The starting design was a 63-residue minibinder that laid two helices against Protein LURP-one-related 17-like from Populus. All structures and changes in binding described here were computed rather than measured.

Target sequence: MVFFLKSLSRSVHDQEHHHEPVAEDEVETRINDGTCTTLTVWRKSLLISCNGFTVINSCGDLVYRVDNYIDRPDELVLMDGSGKSILTMRRRKKLGVPVHNWFVYEGEVGNYCETNKLSKKPIWCVRKNINILQTNHNVLAYVFRGSTDKRHSFVIEGSYTRRSCKVIGGSRKVLAEIKRKEAMVEGISYGVEVFVLNVEPGFDPGFAMGLLLILDQMFP

Starting binder sequence: GNEEKIKELTEVIEDFDKIPYKSERIAKEIGTEEAMEKLREIDLILAGATLPAMQMISKLMNQ

Modelled complex:
């Protein structure tokens, strides 16, 4: 209990999250062993006074968290299980077109202490598909590298409201999938929603979860 | 089967969600920083009880 409570109380500025010797541990965590990752996604913060998400892997480990989800509609912070920020997503609207552009940043953004620490460039841009007159009515969003790429790297297709979505890469390869778990239909009570995020080998589960968070904002 | 176990554990989580309502109301009525800190402590204790239920459900769902 004490260890768990201490882990939850660590904030976005947790400098006590010690840098492990990174060579071997980073290699092990970065090496894809060819297995799919299955994540159980709870649309519920662990902190009952907060709104957010709790994400648990097939081994039962707490791997991702989101708190204060509703309080900041233009900013989403994905944390690991210890409360360290992994990704920050921020929304921008384009002038003249009601397009919801979300920008994805690595780590934490928006420190008021130093301007150089505040100058991060986005690694991804996610654009909602608003063109309902084209043959691709099934397309929810396009994902672009950085802020300057003119061609999308991924497309997200399906229906988020039905929890049936796929992240599709080059050659139409499905890289991640959101789906509702049928066994939970009768067991889900009011106020608690659970679904599954499957991630193919070679695709980053943290990024997949970041895309899920953006979809949850785009398609309420 | 697993569906019955999942249902029972989900009900436990729902019951935990009901507990903070009174604590939140009372802490807001007091309105001091000390009262809000005690509410956060209650939140952490309840998170400690909620997470094991979520973990058990996740394992049952993946069987």
């Amino acid at each position: 209990m004490v260890f768990f409570l201490k882990s939850l109380s660590r904030s976005v500025h947790d400098q006590e999250h010690h840098h492990e010797p990174v060579a071997e541990d980073e290699v092990e965590t970065r090496i894809n062993d060819g297995t799919c990752t299955t994540l159980t996604v709870w649309r519920k913060s662990l902190l009952i006074s907060c709104n957010g998400f709790t994400v648990i892997n097939s081994c039962g480990d707490l791997v991702y968290r989101v708190d204060n989800y509703i309080d900041r509609p233009d900013e989403l912070v994905l944390m690991d299980g210890s409360g360290k920020s992994i990704l920050t997503m921020r929304r921008r609207k384009k002038l003249g077109v009601p397009v919801h552009n979300w920008f994805v940043y690595e780590g934490e953004v928006g420190n008021y202490c130093e301007t150089n620490k505040l100058s991060k460039k986005p690694i991804w841009c996610v654009r909602k598909n608003i063109n309902i007159l084209q043959t691709n009515h099934n397309v929810l969003a396009y994902v672009f590298r950085g802020s300057t790429d003119k061609r999308h790297s991924f497309v997200i297709e399906g229906s988020y409201t039905r929890r049936s979505c796929k992240v599709i890469g080059g050659s139409r390869k499905v890289l991640a999938e959101i789906k509702r778990k049928e066994a939970m239909v009768e067991g889900i009570s009011y106020g608690v929603e659970v679904f599954v995020l499957n991630v193919e080998p070679g695709f980053d589960p943290g990024f997949a979860m970041g895309l899920l968070l953006i979809l949850d904002q785009m398609f309420p | 089967g697993n569906e019955e176990k999942i249902k029972e554990l989900t009900e436990v989580i729902e019951d935990f969600d009901k507990i903070p309502y009174k604590s939140e109301r009372i802490a807001k009525e007091i309105g001091t920083e000390e009262a809000m800190e005690k509410l956060r402590e209650i939140d952490l204790i309840l998170a400690g009880a909620t997470l094991p239920a979520m973990q058990m459900i996740s394992k049952l769902m993946n069987q």

The binder's second helix supplied most of the interface, with L51, M54 and I57 covering a hydrophobic patch around target W42, L46 and L62. Binder D43 hydrogen-bonded to the target loop at I48 and S49. From the first helix, D17 formed a salt bridge with target K44.

## T10F+I13L

In the first helix, T10 only grazed target M184 and S189, while I13 rested against target W42 and K44. Predicted binding improved with T10F+I13L, and this mutant became the parent sequence. F10 reached target W42, E186, G187, Y190, V192 and V194, and L13 kept only the W42 contact. The ring probably filled space that threonine had left empty, although the two mutations were not tested separately.

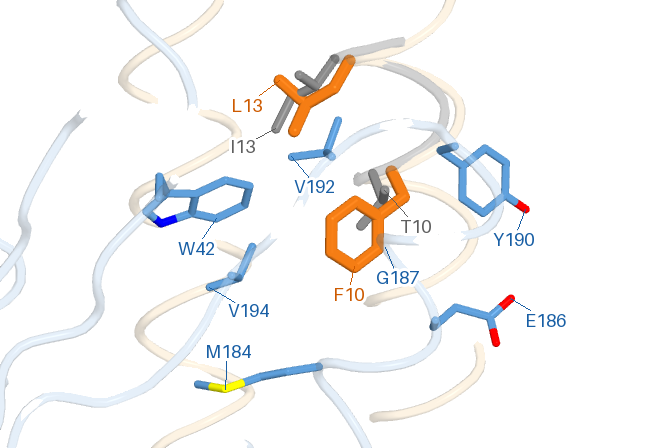
T10F+I13L, with old side chains in gray, new ones in orange and target residues, including W42, Y190 and V192, in blue. Dashes in these pictures mark polar contacts in a single prediction; a bond that most other predictions lack is treated as absent in the text.

## S58F

Binder S58, in the second helix, touched target T40 and I56 and hydrogen-bonded to target W42. With S58F in place, the binder was predicted to roughly match the parent sequence, which was kept. The ring added contacts with target S58 and G60, perhaps just offsetting the lost hydrogen bond.

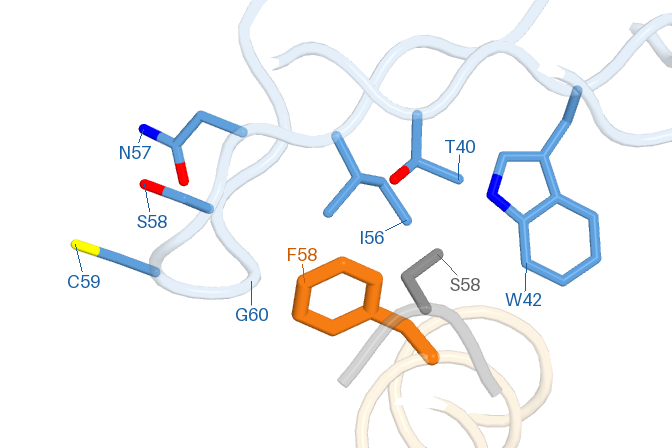
Binder S58F beside target T40, W42, I56 and G60.

## R40K+M54I

In the second helix, R40 had no lasting target contact, whereas M54 lay against target W42, K44, L46 and T54. The computed effect of R40K+M54I was unfavorable, and neither mutation was retained. I54 gained target I56 but lost K44 and L46. A shorter, branched side chain may span this patch less well than flexible methionine, though R40K could also have contributed.

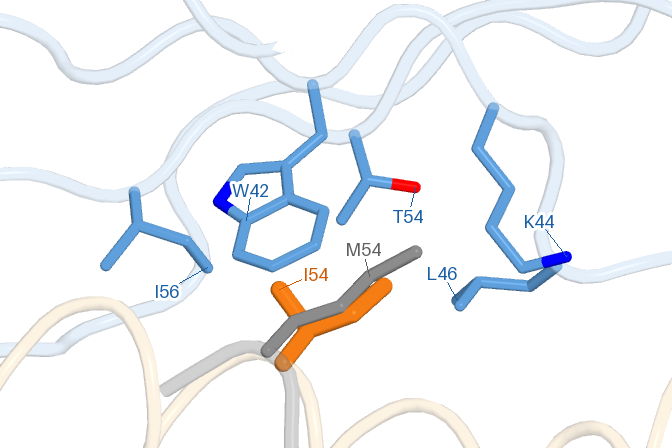
M54I among target W42, K44, L46, T54 and I56.

## E11R+L51R

Binder E11 touched and hydrogen-bonded to target Y190, and binder L51 nestled among target F4, L46 and L62. E11R+L51R was predicted to lower affinity sharply and was set aside. The mutant could not be placed reliably on the target. Putting a charge among hydrophobic residues is a plausible cause, but so is the charge reversal beside Y190.

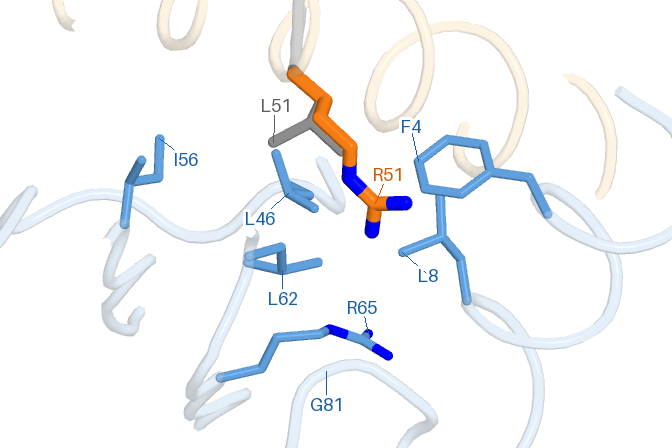
L51R, overlaid on the parent's pose, near target F4, L46 and L62.

## E14L

E14, in the first helix, leaned on target Y190. With E14L, the binder was expected to bind far less tightly, so the parent sequence stood. No dependable bound structure emerged, and the original contact does not explain so large a loss.

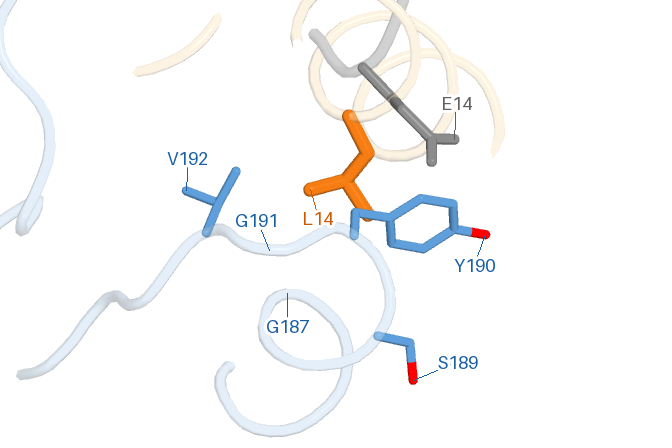
E14L, overlaid on the parent's pose, near target S189 and Y190.

## F10Y

Binder F10 sat in the pocket lined by target W42, Y190, V192 and V194. Modelled binding was essentially unchanged by F10Y, and phenylalanine stayed. Tyrosine kept most of the contacts, lost V194 and hydrogen-bonded to the backbone of target A183. That bond may only have repaid the cost of taking a hydroxyl out of water.

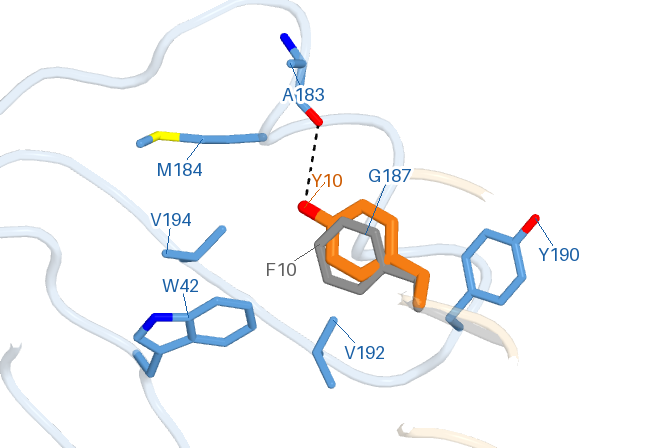
F10Y with target W42, A183, Y190 and V192.

## M54S

M54S shortened the binder side chain that spanned target W42, K44, L46 and T54. The mutant was predicted to fall far short of the parent sequence and was dropped. Its position on the target was uncertain, but small, polar serine probably left a cavity in the middle of the interface.

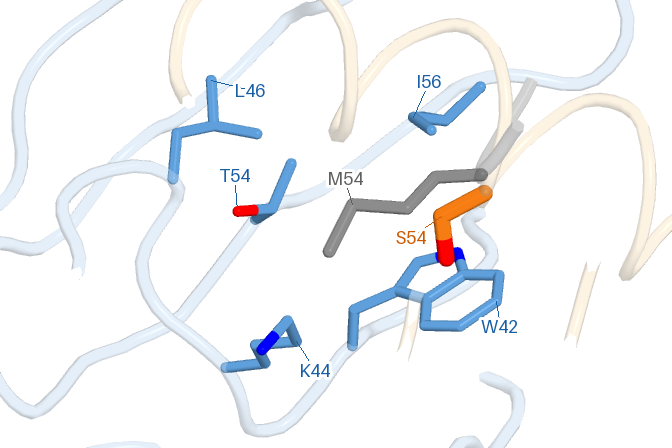
M54S, overlaid on the parent's pose, facing target W42, K44, L46 and T54.

## F10L+L51I

This pair changed binder F10, in the pocket beside target W42, and binder L51, against target F4, L46 and L62. The predicted effect of F10L+L51I was unfavorable, leaving the parent sequence in place. L10 reached only target W42 and Y190, and I51 lost target F4. Both positions stayed hydrophobic, so size or shape seemed to matter at one or both.

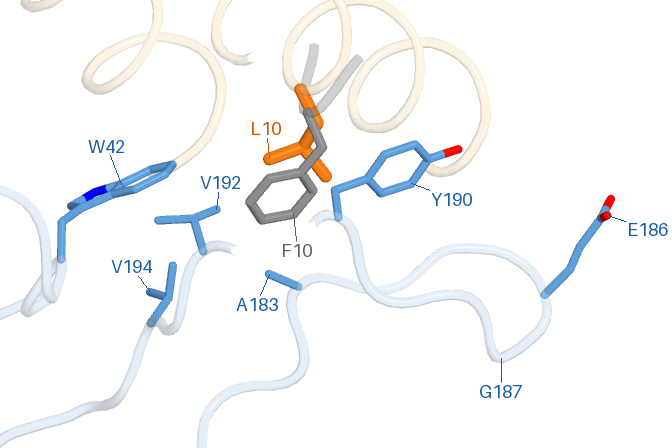
F10L with target W42, Y190, V192 and V194.

## P20M+M54S

P20, in the first helix, touched target I48, while binder M54 covered the patch around target W42 and L46. P20M+M54S was computed to lower affinity and was not carried forward. With no trustworthy placement, the contacts of M20 were unknown. M54S was the likelier cause, given its effect alone.

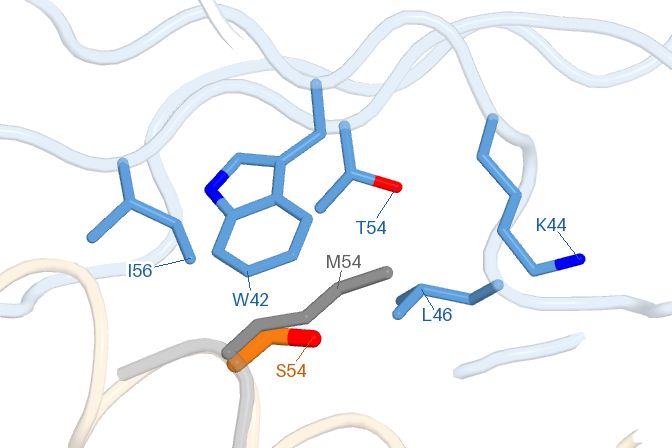
M54S near target W42, L46, T54 and I56.

## S58H+M61W

Near the end of the second helix, S58 contacted target T40, W42 and I56. Binder M61 touched target M184 and made a backbone hydrogen bond to target K181. With S58H+M61W, the binder was predicted to bind more tightly, and both mutations joined the parent sequence.

The binder shifted on the target. H58 met target T40, I56 and S58 and hydrogen-bonded to the backbone of target N57, while W61 spread over target W42, K181, A183 and V194. The gain could have come from histidine, which offers a ring that can also hydrogen-bond, from the broad face of tryptophan, or from both.

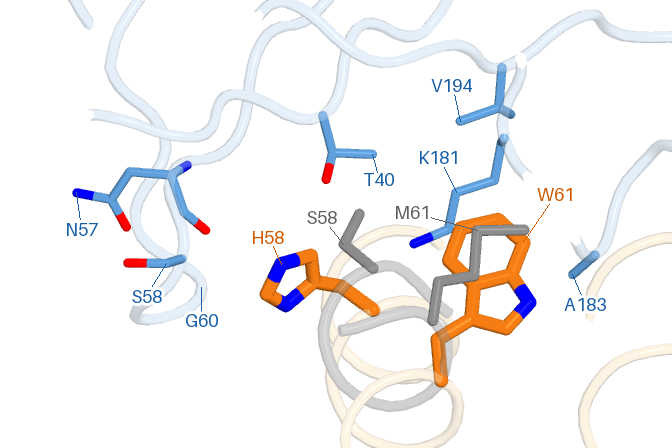
S58H+M61W with target T40, N57, K181, A183 and V194.

## E3Y

E3, near the start of the first helix, made no persistent contact with the target. Predicted binding deteriorated greatly with E3Y, which was rejected. Y3 reached target V185 and I188, but the binder moved: W61 lost target W42 and V194, and F10 lost target V192. A new contact at the edge apparently came at the expense of more valuable ones.

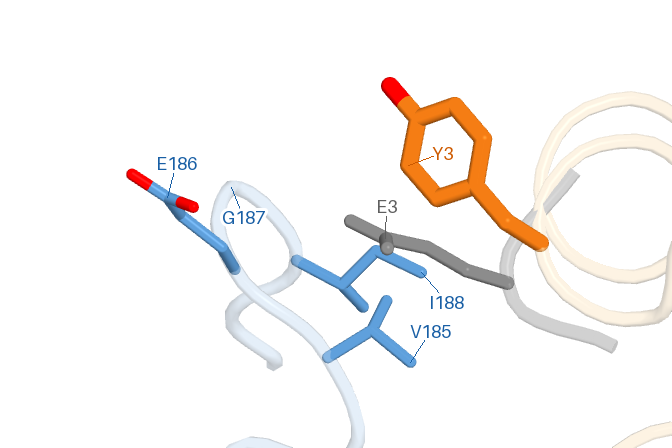
E3Y beside target V185 and I188.

## L13F

Binder L13 rested on target W42. With L13F in place, the binder was expected to underperform the parent sequence by a wide margin, so leucine remained. F13 touched target W42 and K44, but binder W61 lost its hold on W42. The larger ring may have crowded a target residue shared by several binder side chains.

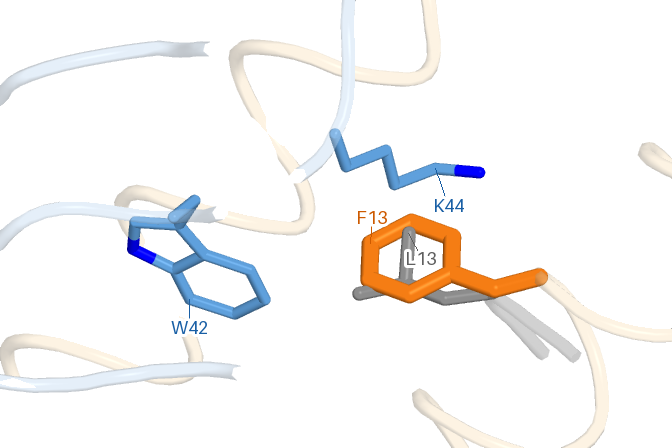
L13F next to target W42 and K44.

## A47M

A47, in the second helix, touched target L46. A47M had no appreciable effect on computed binding and was not adopted. Methionine contacted both L46 and L47 of the target, suggesting that there was room for a longer side chain but little to gain from it.

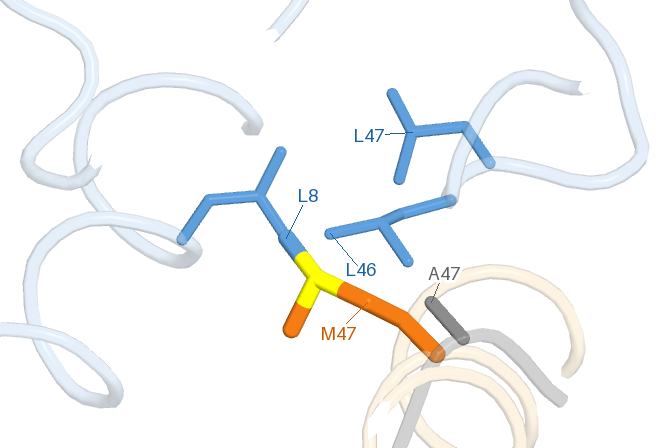
A47M near target L46 and L47, with the parent overlaid on the mutant's pose.

## P20Y

In the current parent sequence, binder P20 no longer held a stable target contact. P20Y was predicted to enhance affinity greatly and was carried forward. Y20 lay against target I48 and S49, probably covering loop surface beyond proline's reach. Removing proline may also have steadied the helix. The earlier P20M was no clean test of that idea, because it came with M54S.

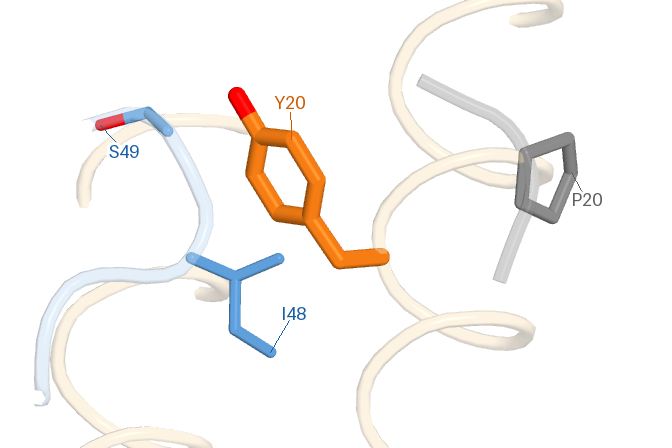
P20Y near target I48 and S49, with the parent overlaid on the mutant's pose.

## D17E+G48P

Binder D17 formed the salt bridge with target K44, and G48, in the second helix, only brushed target F4 and L8. With D17E+G48P, the binder was predicted to bind less tightly, and the pair was discarded. E17 kept the bridge and added target I48, while P48 made no lasting contact. Binder F10 and W61 both lost target M184. Proline lacks the backbone NH that a helix relies on and may have distorted it, though D17E cannot be excluded.

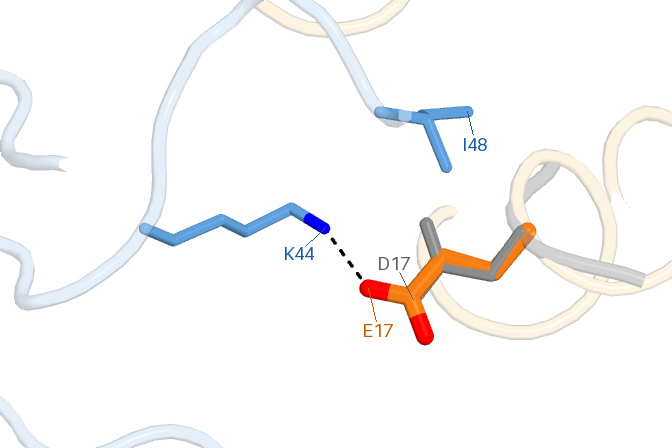
D17E beside target K44 and I48.

## What this target wants from a binder

The best design carried T10F+I13L+P20Y+S58H+M61W. Its interface was modelled with confidence, and its predicted binding was far better than that of the starting design.

Final binder sequence: GNEEKIKELFEVLEDFDKIYYKSERIAKEIGTEEAMEKLREIDLILAGATLPAMQMIHKLWNQ

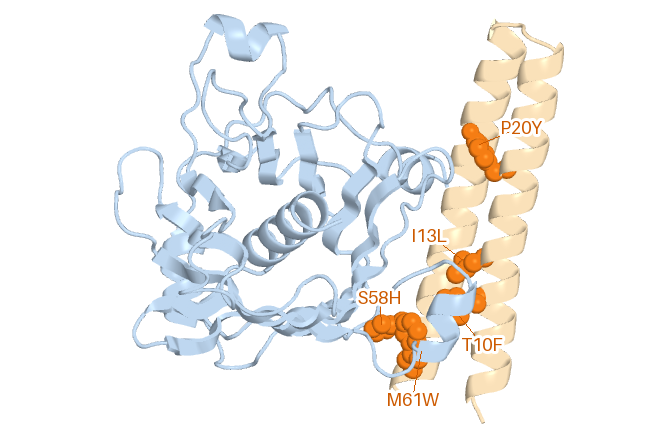
The final complex, with the target in pale blue, the binder in pale orange and side chains that differ from the start as orange spheres.

The predictions favored a closely fitted hydrophobic cluster around target W42: phenylalanine or tyrosine at binder position 10, leucine at 13, methionine at 54 and tryptophan at 61, the last paired with a hydrogen-bonding histidine at 58. They also favored tyrosine at 20, against target I48 and S49. The best design retained L51 against target F4, L46 and L62, the salt bridge from D17 and the hydrogen bonds from D43. Extra bulk alone at binder positions 47 or 58 brought no predicted benefit.

The predictions argued most clearly against serine at binder position 54, phenylalanine at 13, leucine at 14 and tyrosine at 3. Arginine at 11 or 51, leucine at 10, isoleucine at 51 or 54 and proline at 48 were also suspect, though each was tested only in a pair. Overall, they favored adding contacts while keeping the cluster around target W42 intact.